# Recognition of a FadR-family regulator by a helical minibinder

A tyrosine flanked by glutamates marks the binding site on this bacterial DNA-binding transcriptional regulator of the FadR family. Its ring lies on a helical surface that mixes acidic and hydrophobic side chains.

Target sequence: MEKKASSNKYYETILDWFKSQIMSGELKEGDTIPSERELATRFGVSRVPVREALRILEYIGIVSNTADGMTVQKVDIQLLNPKANFATDITMETIENLFEVRIFLESAAAYYAAKRRTDEDIRLMHESIHQMLEAIDSQSKDDEAIIKASHDFHFHVIEAAKNPVLSNMYRNLYDLLEISKQYTMKPTEVSDATVMDHEAILYKIESGNADEASRYMKFHLSRAMRKLNPEEE

Starting binder, 84 residues: SRIEEAIRRLAARYGVEEQELRALAHYARFRLEYYLRRNGLPPFSEDEEDEFVLEVLESLASDPGFDDEILQALVEDFVRRKGR

Structure prediction before any mutation:
């Protein structure tokens, strides 16, 4: 099925609406924005795409939680790029910045996972890889199931590191990770190379080889990051 | 259980932790299954897979830093010997 049938455009519409409101002066620095529920009603959507859009706006500094609620921050006019596709541009920049953070956090997580994993952690990582293989063999929803299994593998590595601060940091990025799914559909190259990368990482974690687990995770994520940004040329 | 017995024996013999050999056993099984699937070949039975895993353990337990190309060659050799 084509990605056109997905709901991924709702958060883009919400982002463009915010750009419009700020450019027109309807929303100014210090203004409280409508609640998630009010925005969901306005756009005829669930709260999920609303939350996704707000997390992007929060990440780039356009809105912030305050004692008075979610409020508009001082807006750098350069962020309101007049280009034809504001929502796409800031989403891609956010995803690129997310991958930079992921490389460091998940490499550290792999390192500590190799030292701290339990048998249950290993079982869950194996399970996510098996789920990816099953999704590759399936004709329906292959891309979505493959991406979910890949995300589950990374999440299990994070949890195996047994560091609540790291786990909490990763969970705080969760909405951005879900959005990245829509723009990393190119990682349908997530097929053979990703499966092999994940299994090799798991092998190093299971064997207790922390330095190699960390190095393999870094390599894996660095390669994935480069594929997000194919040169236009 | 034959695999667990081999793991204990080889760990003691080479001074390698059992967890490292258990990891190797899991990795070997994955590589065999993946090779068969990628090449459109019929899967082996659990007993045949266990036979392969035992061969890998016997061959590589002393060298946990082996090159993956060595494991790939063991996969290809086993598949060839079994007439796939």
């Amino acid at each position: 099925m084509e990605k056109k049938a997905s709901s991924n455009k709702y958060y883009e519409t919400i982002l463009d609406w915010f750009k419009s409101q700020i450019m027109s002066g309807e929303l100014k620095e210090g203004d409280t924005i409508p609640s998630e529920r009010e925005l969901a009603t306005r756009f005829g959507v669930s709260r999920v795409p609303v939350r996704e859009a707000l997390r992007i706006l929060e990440y780039i500094g356009i809105v912030s939680n305050t004692a008075d609620g979610m409020t508009v921050q001082k807006v750098d006019i350069q962020l309101l790029n007049p280009k034809a596709n504001f929502a796409t541009d800031i989403t891609m920049e956010t995803i690129e910045n997310l991958f930079e953070v992921r490389i460091f956090l998940e490499s550290a997580a792999a390192y500590y996972a190799a030292k701290r994993r339990t048998d249950e952690d290993i079982r869950l990582m194996h399970e996510s890889i098996h789920q990816m293989l099953e999704a590759i063999d399936s004709q329906s929803k292959d891309d979505e199931a493959i991406i979910k299994a890949s995300h589950d593998f990374h999440f299990h590595v994070i949890e195996a590191a047994k560091n609540p601060v790291l786990s909490n940091m990763y969970r705080n990025l969760y909405d951005l990770l879900e959005i990245s799914k829509q723009y990393t559909m190119k990682p349908t190259e997530v097929s053979d190379a990703t499966v092999m990368d994940h299994e090799a990482i798991l092998y190093k974690i299971e064997s207790g080889n922390a330095d190699e687990a960390s190095r393999y995770m870094k390599f894996h994520l660095s390669r994935a990051m480069r594929k997000l940004n194919p040169e236009e040329e | 259980s034959r695999i667990e017995e081999a793991i204990r024996r080889l760990a003691a013999r080479y001074g390698v932790e059992e967890q490292e050999l258990r990891a190797l056993a899991h990795y070997a099984r994955f590589r065999l299954e993946y090779y068969l699937r990628r090449n459109g070949l019929p899967p082996f039975s659990e007993d045949e897979e266990d036979e392969f895993v035992l061969e890998v353990l016997e061959s590589l337990a002393s060298d946990p830093g082996f090159d993956d190309e060595i494991l790939q060659a063991l996969v290809e050799d086993f598949v060839r010997r079994k007439g796939r």

The binder lays its second helix across that tyrosine, Tyr203, and a hydrophobic patch formed by target Leu133, Val195 and Met196. All structures and binding effects here are computed rather than measured. Each variant is made from the running best, and its mutations carry forward only if it outperforms that design.

## 1. Q19Y and E20H

Binder Gln19 grazes target Arg117, Glu206 and Ser207, while Glu20 rests on Ser207. The pair is predicted to be neutral, so the starting design stays. Both new rings lie against Ser207, suggesting a tolerant edge of the interface.

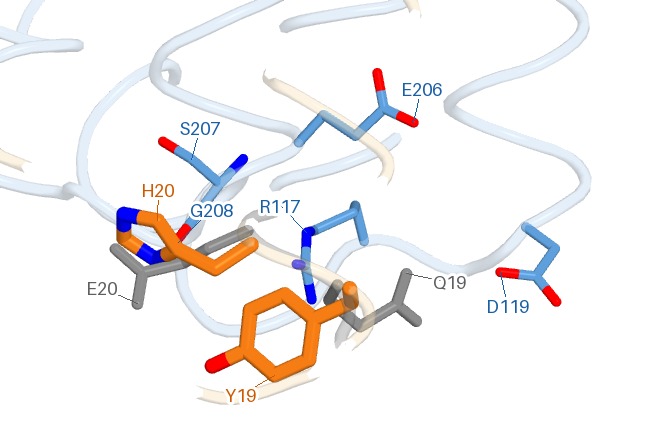
Q19Y and E20H near target Arg117, Glu206 and Ser207, with old side chains gray, new ones orange and target residues blue. Throughout, dashed lines are the polar contacts of just the one model drawn; some don't hold up in repeat predictions, and the text doesn't count them.

## 2. Y27H and F30Y

Binder Tyr27 contacts target Glu199 and Tyr203, and Phe30 covers Ile129, Leu133, Val195 and Glu199. This variant underperforms in silico. His27 adds a hydrogen bond to Glu199, but Tyr30 loses Leu133 and Val195, and binder Tyr34 loses its hydrogen bond to target Asp192. The polar gain may not repay these losses.

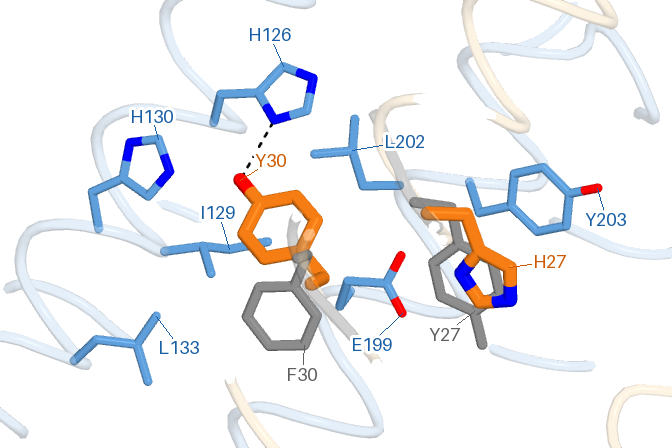
Y27H and F30Y with target Ile129, Leu133, Glu199 and Tyr203.

## 3. Q19L and Y34I

Binder Gln19 is peripheral, whereas Tyr34 covers the hydrophobic patch and hydrogen-bonds to target Asp192. The mutations are predicted to be strongly deleterious, and no reliable binding mode emerges. Branched isoleucine may lack the ring's reach, although its effect is not isolated.

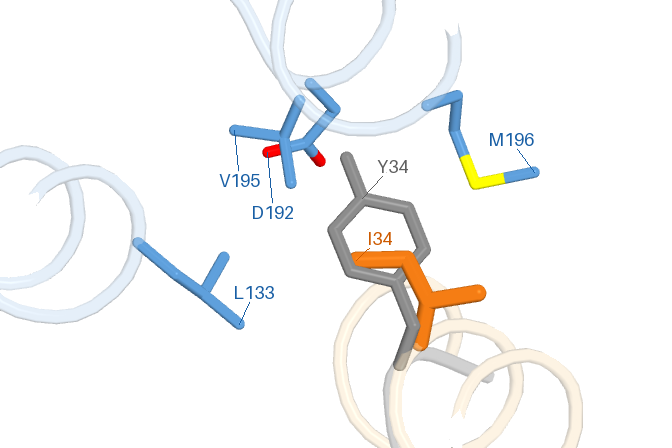
Y34I with target Leu133, Asp192, Val195 and Met196.

## 4. H26Y and F30N

Binder His26 touches target His126 and hydrogen-bonds to Glu206, while Phe30 meets the hydrophobic patch. In silico, the variant underperforms badly and cannot be placed with confidence. Asparagine offers little nonpolar surface, and tyrosine may fit poorly beside Glu206.

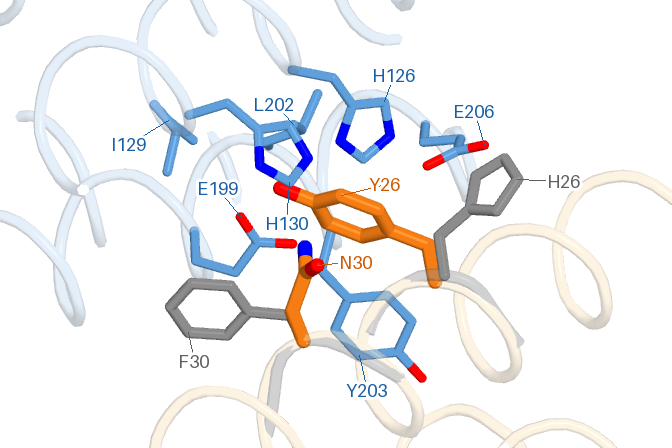
H26Y and F30N laid onto the earlier design's pose, near target His126, Ile129, Glu199 and Glu206.

## 5. R22M and R38E

Binder Arg22 and Arg38 only brush target Glu206 and Asp192, respectively. The predicted effect is neutral, and neither mutation is kept. Met22 remains marginal, while Glu38 brings a like charge near Asp192, perhaps tolerated because it can stay solvated.

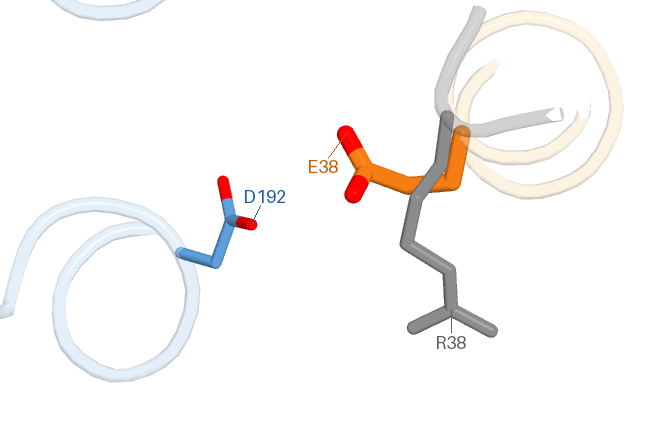
R38E beside target Asp192.

## 6. H26Y and F66Y

Binder His26 engages target His126 and Glu206, and Phe66 reaches Tyr203 from a loop. This combination is predicted to be highly deleterious, leaving the complex uncertain. Both variants containing H26Y fare badly, which casts suspicion on that mutation without isolating it.

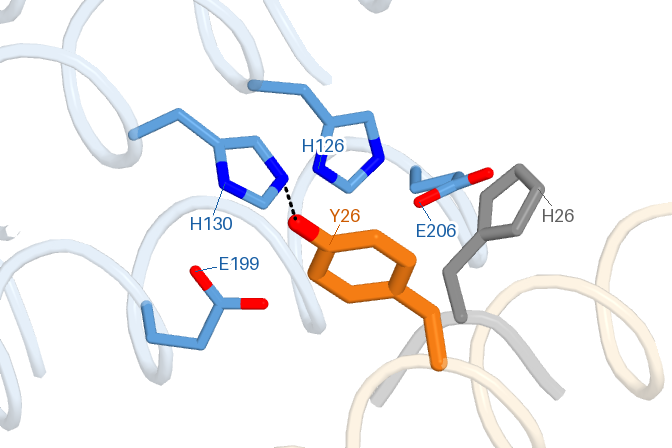
H26Y with target His126, His130, Glu199 and Glu206.

## 7. F30H and R37H

Binder Phe30 supplies hydrophobic contact, and Arg37 forms a salt bridge with target Asp137. The double histidine variant underperforms severely in silico, with no dependable orientation. Histidine is more polar than phenylalanine, shorter than arginine and usually uncharged, so both interactions could suffer.

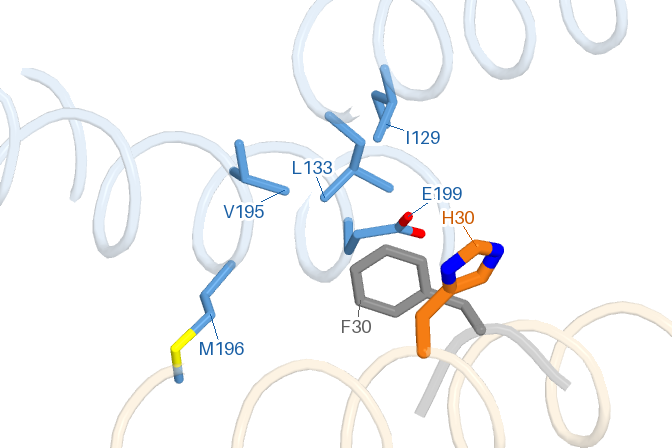
F30H with target Ile129, Leu133, Val195 and Glu199.

## 8. L24V and Y27W

Binder Leu24 and Tyr27 both lean on target Tyr203, and Tyr27 also meets Glu199. The change is predicted to be strongly deleterious. No convincing complex is obtained; valine may fall short of Tyr203, or tryptophan may crowd it.

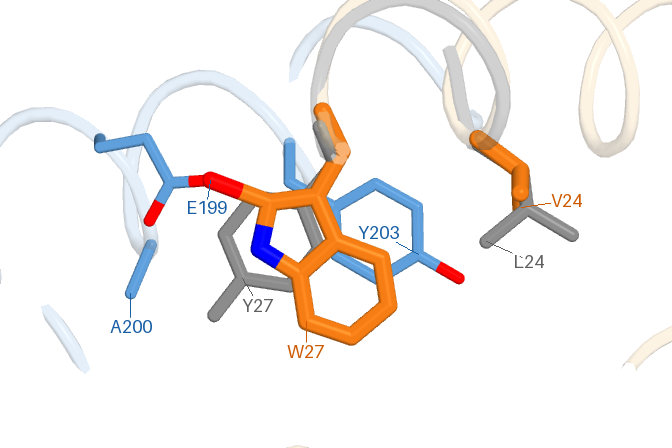
L24V and Y27W with target Glu199, Ala200 and Tyr203.

## 9. E17P and E20H

Binder Glu17 sits in a loop without lasting target contact, and Glu20 touches target Ser207. The variant outperforms the starting design in silico and becomes the running best. His20 keeps the Ser207 contact and Pro17 gains none, so contacts do not explain the result. Proline might stiffen the loop leading into the second helix.

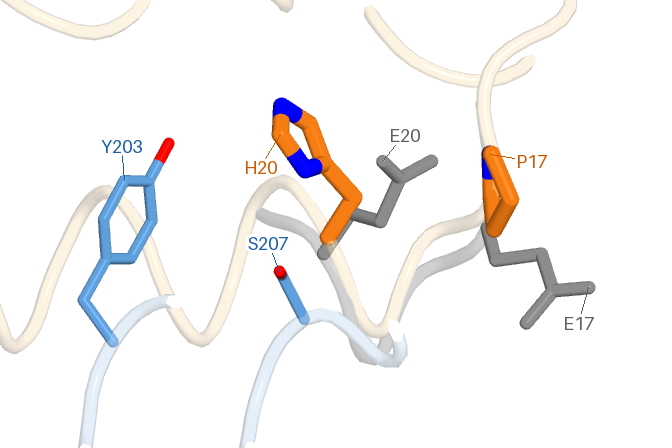
E17P and E20H with target Tyr203 and Ser207.

## 10. Q19E and R22K

Binder Gln19 and Arg22 both skim the edge of the site near target Glu206. Mutating them is predicted to be deleterious, even though Glu19 gains a salt bridge to target Arg117. Lys22 only grazes Asp119 and Glu206. The contacts leave the loss unexplained, though a peripheral ion pair often barely repays its desolvation.

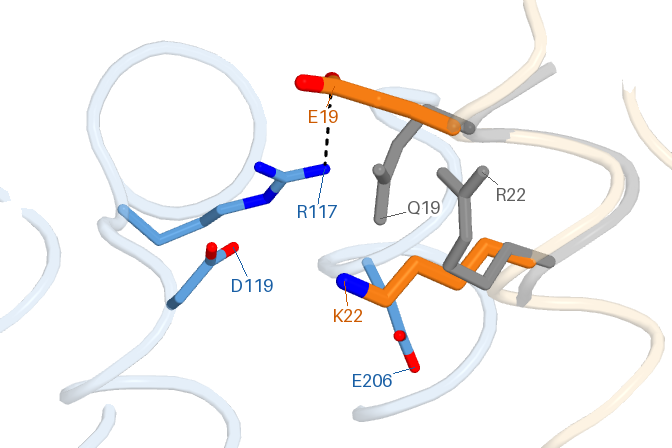
Q19E and R22K with target Arg117, Asp119 and Glu206.

## 11. A23Y and R37N

Binder Ala23 nestles among target Tyr203, Glu206 and Ser207, while Arg37 touches Leu133 and pairs with Asp137. The variant underperforms by a wide margin in silico and has no trustworthy placement. Tyrosine probably overfills the alanine's space, and asparagine cannot preserve the salt bridge.

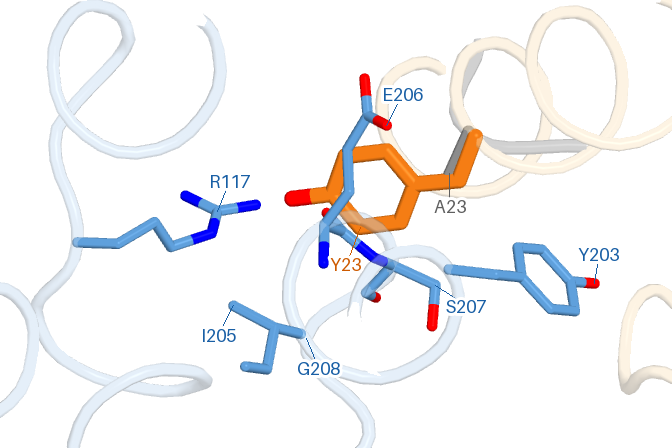
A23Y laid onto the earlier design's pose, near target Tyr203, Glu206 and Ser207.

## 12. R31E and Y34R

Binder Arg31 lies against target Met196, and Tyr34 spans the hydrophobic patch. A strongly deleterious effect is predicted, with the binding geometry unresolved. Plausibly, arginine puts charge on a nonpolar surface, while glutamate is repelled by nearby target acids.

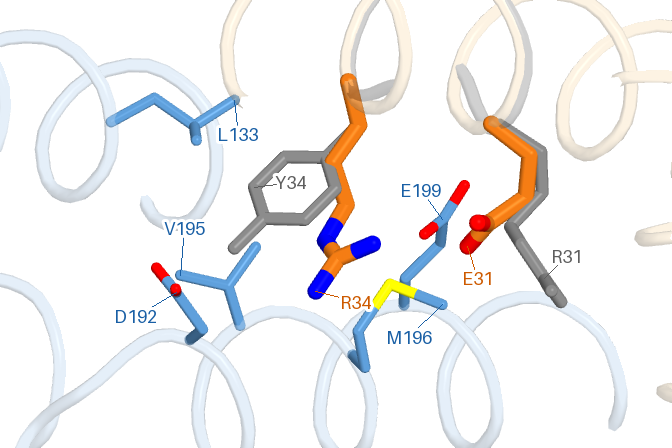
R31E and Y34R laid onto the earlier design's pose, near target Leu133, Met196 and Glu199.

## 13. Y27E and R37V

Binder Tyr27 covers target Glu199, Ala200 and Tyr203, and Arg37 pairs with Asp137. This variant greatly underperforms in silico, yielding no credible arrangement. A likely reason is that it trades ring packing for a negative charge beside Glu199 while also removing a salt bridge.

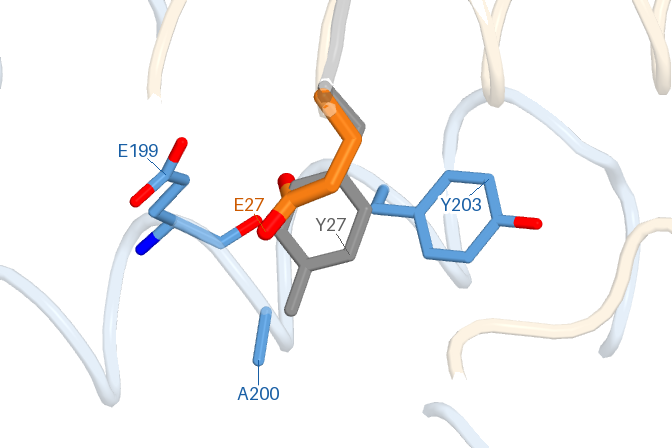
Y27E laid onto the earlier design's pose, near target Glu199, Ala200 and Tyr203.

## 14. H26R and Y34F

Binder His26 hydrogen-bonds to target Glu206. Tyr34 covers the hydrophobic patch but, in the running best, has no hydrogen bond to Asp192. The mutations are predicted to be beneficial, and both carry forward. Arg26 forms a salt bridge with Glu206 and a hydrogen bond to His126, while Phe34 keeps the patch and touches Asp192. Better charge pairing, removal of an unneeded hydroxyl, or both may be responsible.

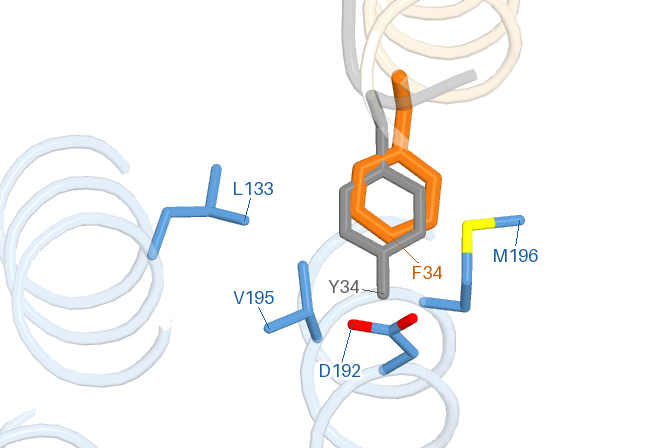
Y34F with target Leu133, Asp192, Val195 and Met196.

## 15. H20F and R26K

Binder His20 rests on target Ser207, and Arg26 links His126 and Glu206. In silico, the pair underperforms sharply. Lys26 keeps the salt bridge but loses His126, and Phe20 only skims Tyr203 and Ser207. Charge alone may be insufficient at position 26, although H20F could share the blame.

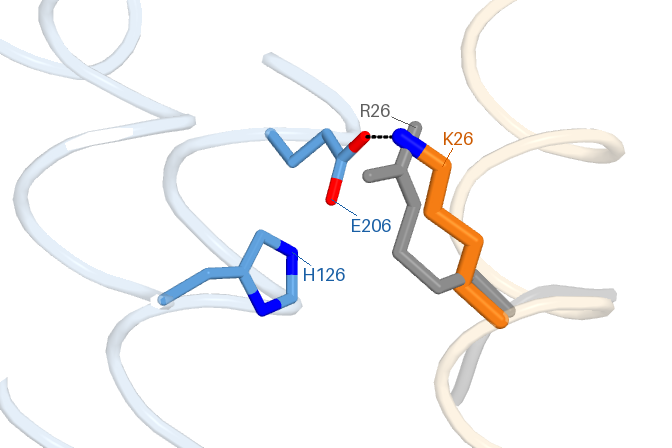
R26K with target His126 and Glu206.

## 16. F30R and R37N

Binder Phe30 now lies against target Glu199, and Arg37 pairs with Asp137. The variant is predicted to be highly deleterious. Arg30 gains a salt bridge to Glu199 and Asn37 a hydrogen bond to Asp192, but the Asp137 pairing disappears, as does one between binder Arg38 and Asp192. The new bonds apparently cannot replace the ring and these ion pairs.

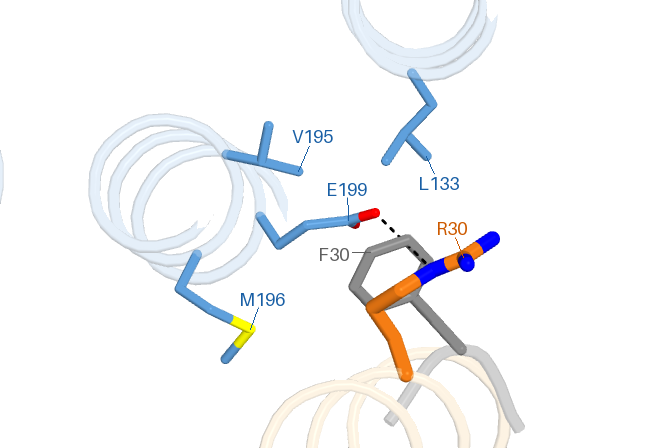
F30R with target Leu133, Val195, Met196 and Glu199.

## 17. H20E and L60K

Binder His20 touches target Ser207, while Leu60, in the third helix, has no persistent target contact. This variant outperforms the running best in silico and replaces it. The restored Glu20 still meets Ser207, now joined by binder Gln19, while Phe66 leaves target Tyr203. Lys60 makes no lasting contact either, so the cause is unclear; distant attraction to the acidic site is one possibility.

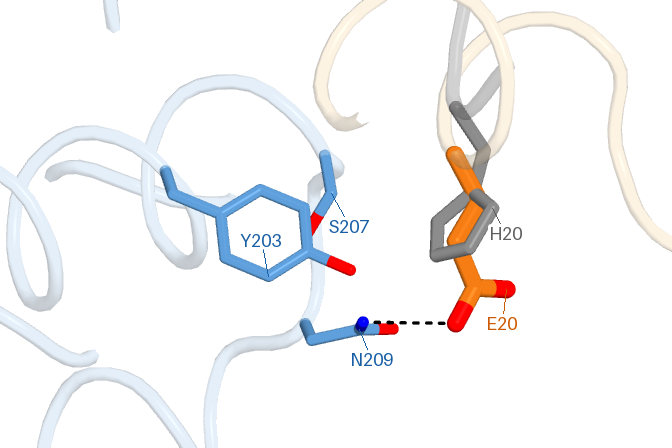
H20E with target Tyr203, Ser207 and Asn209.

## 18. F34E and D63N

Binder Phe34 contacts target Leu133, Asp192 and Met196, while loop residue Asp63 has no stable partner on the target. The outcome is predicted to be strongly deleterious. Glu34 keeps Met196 but loses Leu133 and sits near the like charge of Asp192, and Asn63 stays uninvolved. Repulsion and lost packing are the likely causes.

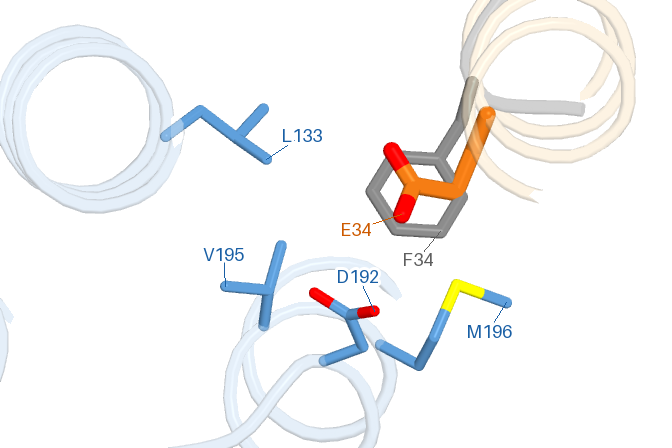
F34E with target Leu133, Asp192, Val195 and Met196.

## What the target wants from a binder

The overall best is variant 17, which carries E17P, H26R, Y34F and L60K and far outperforms the starting design in silico, with a confidently modelled interface.

Final sequence: SRIEEAIRRLAARYGVPEQELRALARYARFRLEFYLRRNGLPPFSEDEEDEFVLEVLESKASDPGFDDEILQALVEDFVRRKGR

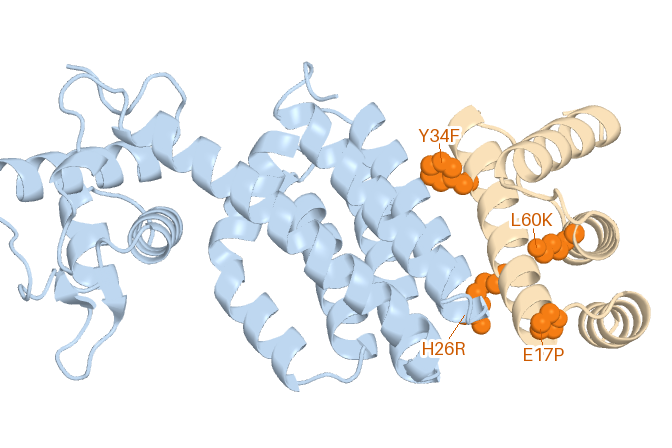
The final complex, with the target pale blue, the binder pale orange and side chains that differ from the start as orange spheres.

The predictions favor a helix with an aromatic center flanked by arginines. Around target Tyr203, they favor a small residue at binder position 23, leucine at 24 and tyrosine at 27. Phenylalanines at 30 and 34 suit the hydrophobic patch. Arginine at 26 reaches both target His126 and Glu206, while arginines at 37 and 38 meet the acidic cluster of Glu134, Asp137 and Asp192, though position 38 tolerates a charge reversal in the starting design.

The predictions disfavor bulk at binder position 23, tyrosine or lysine at 26, histidine, tryptophan or glutamate at 27, polar residues at 30, nonaromatic residues at 34 and loss of Arg37. Because every variant pairs mutations, these preferences remain inferences. Above all, they argue against trading central ring packing for a new hydrogen bond or salt bridge.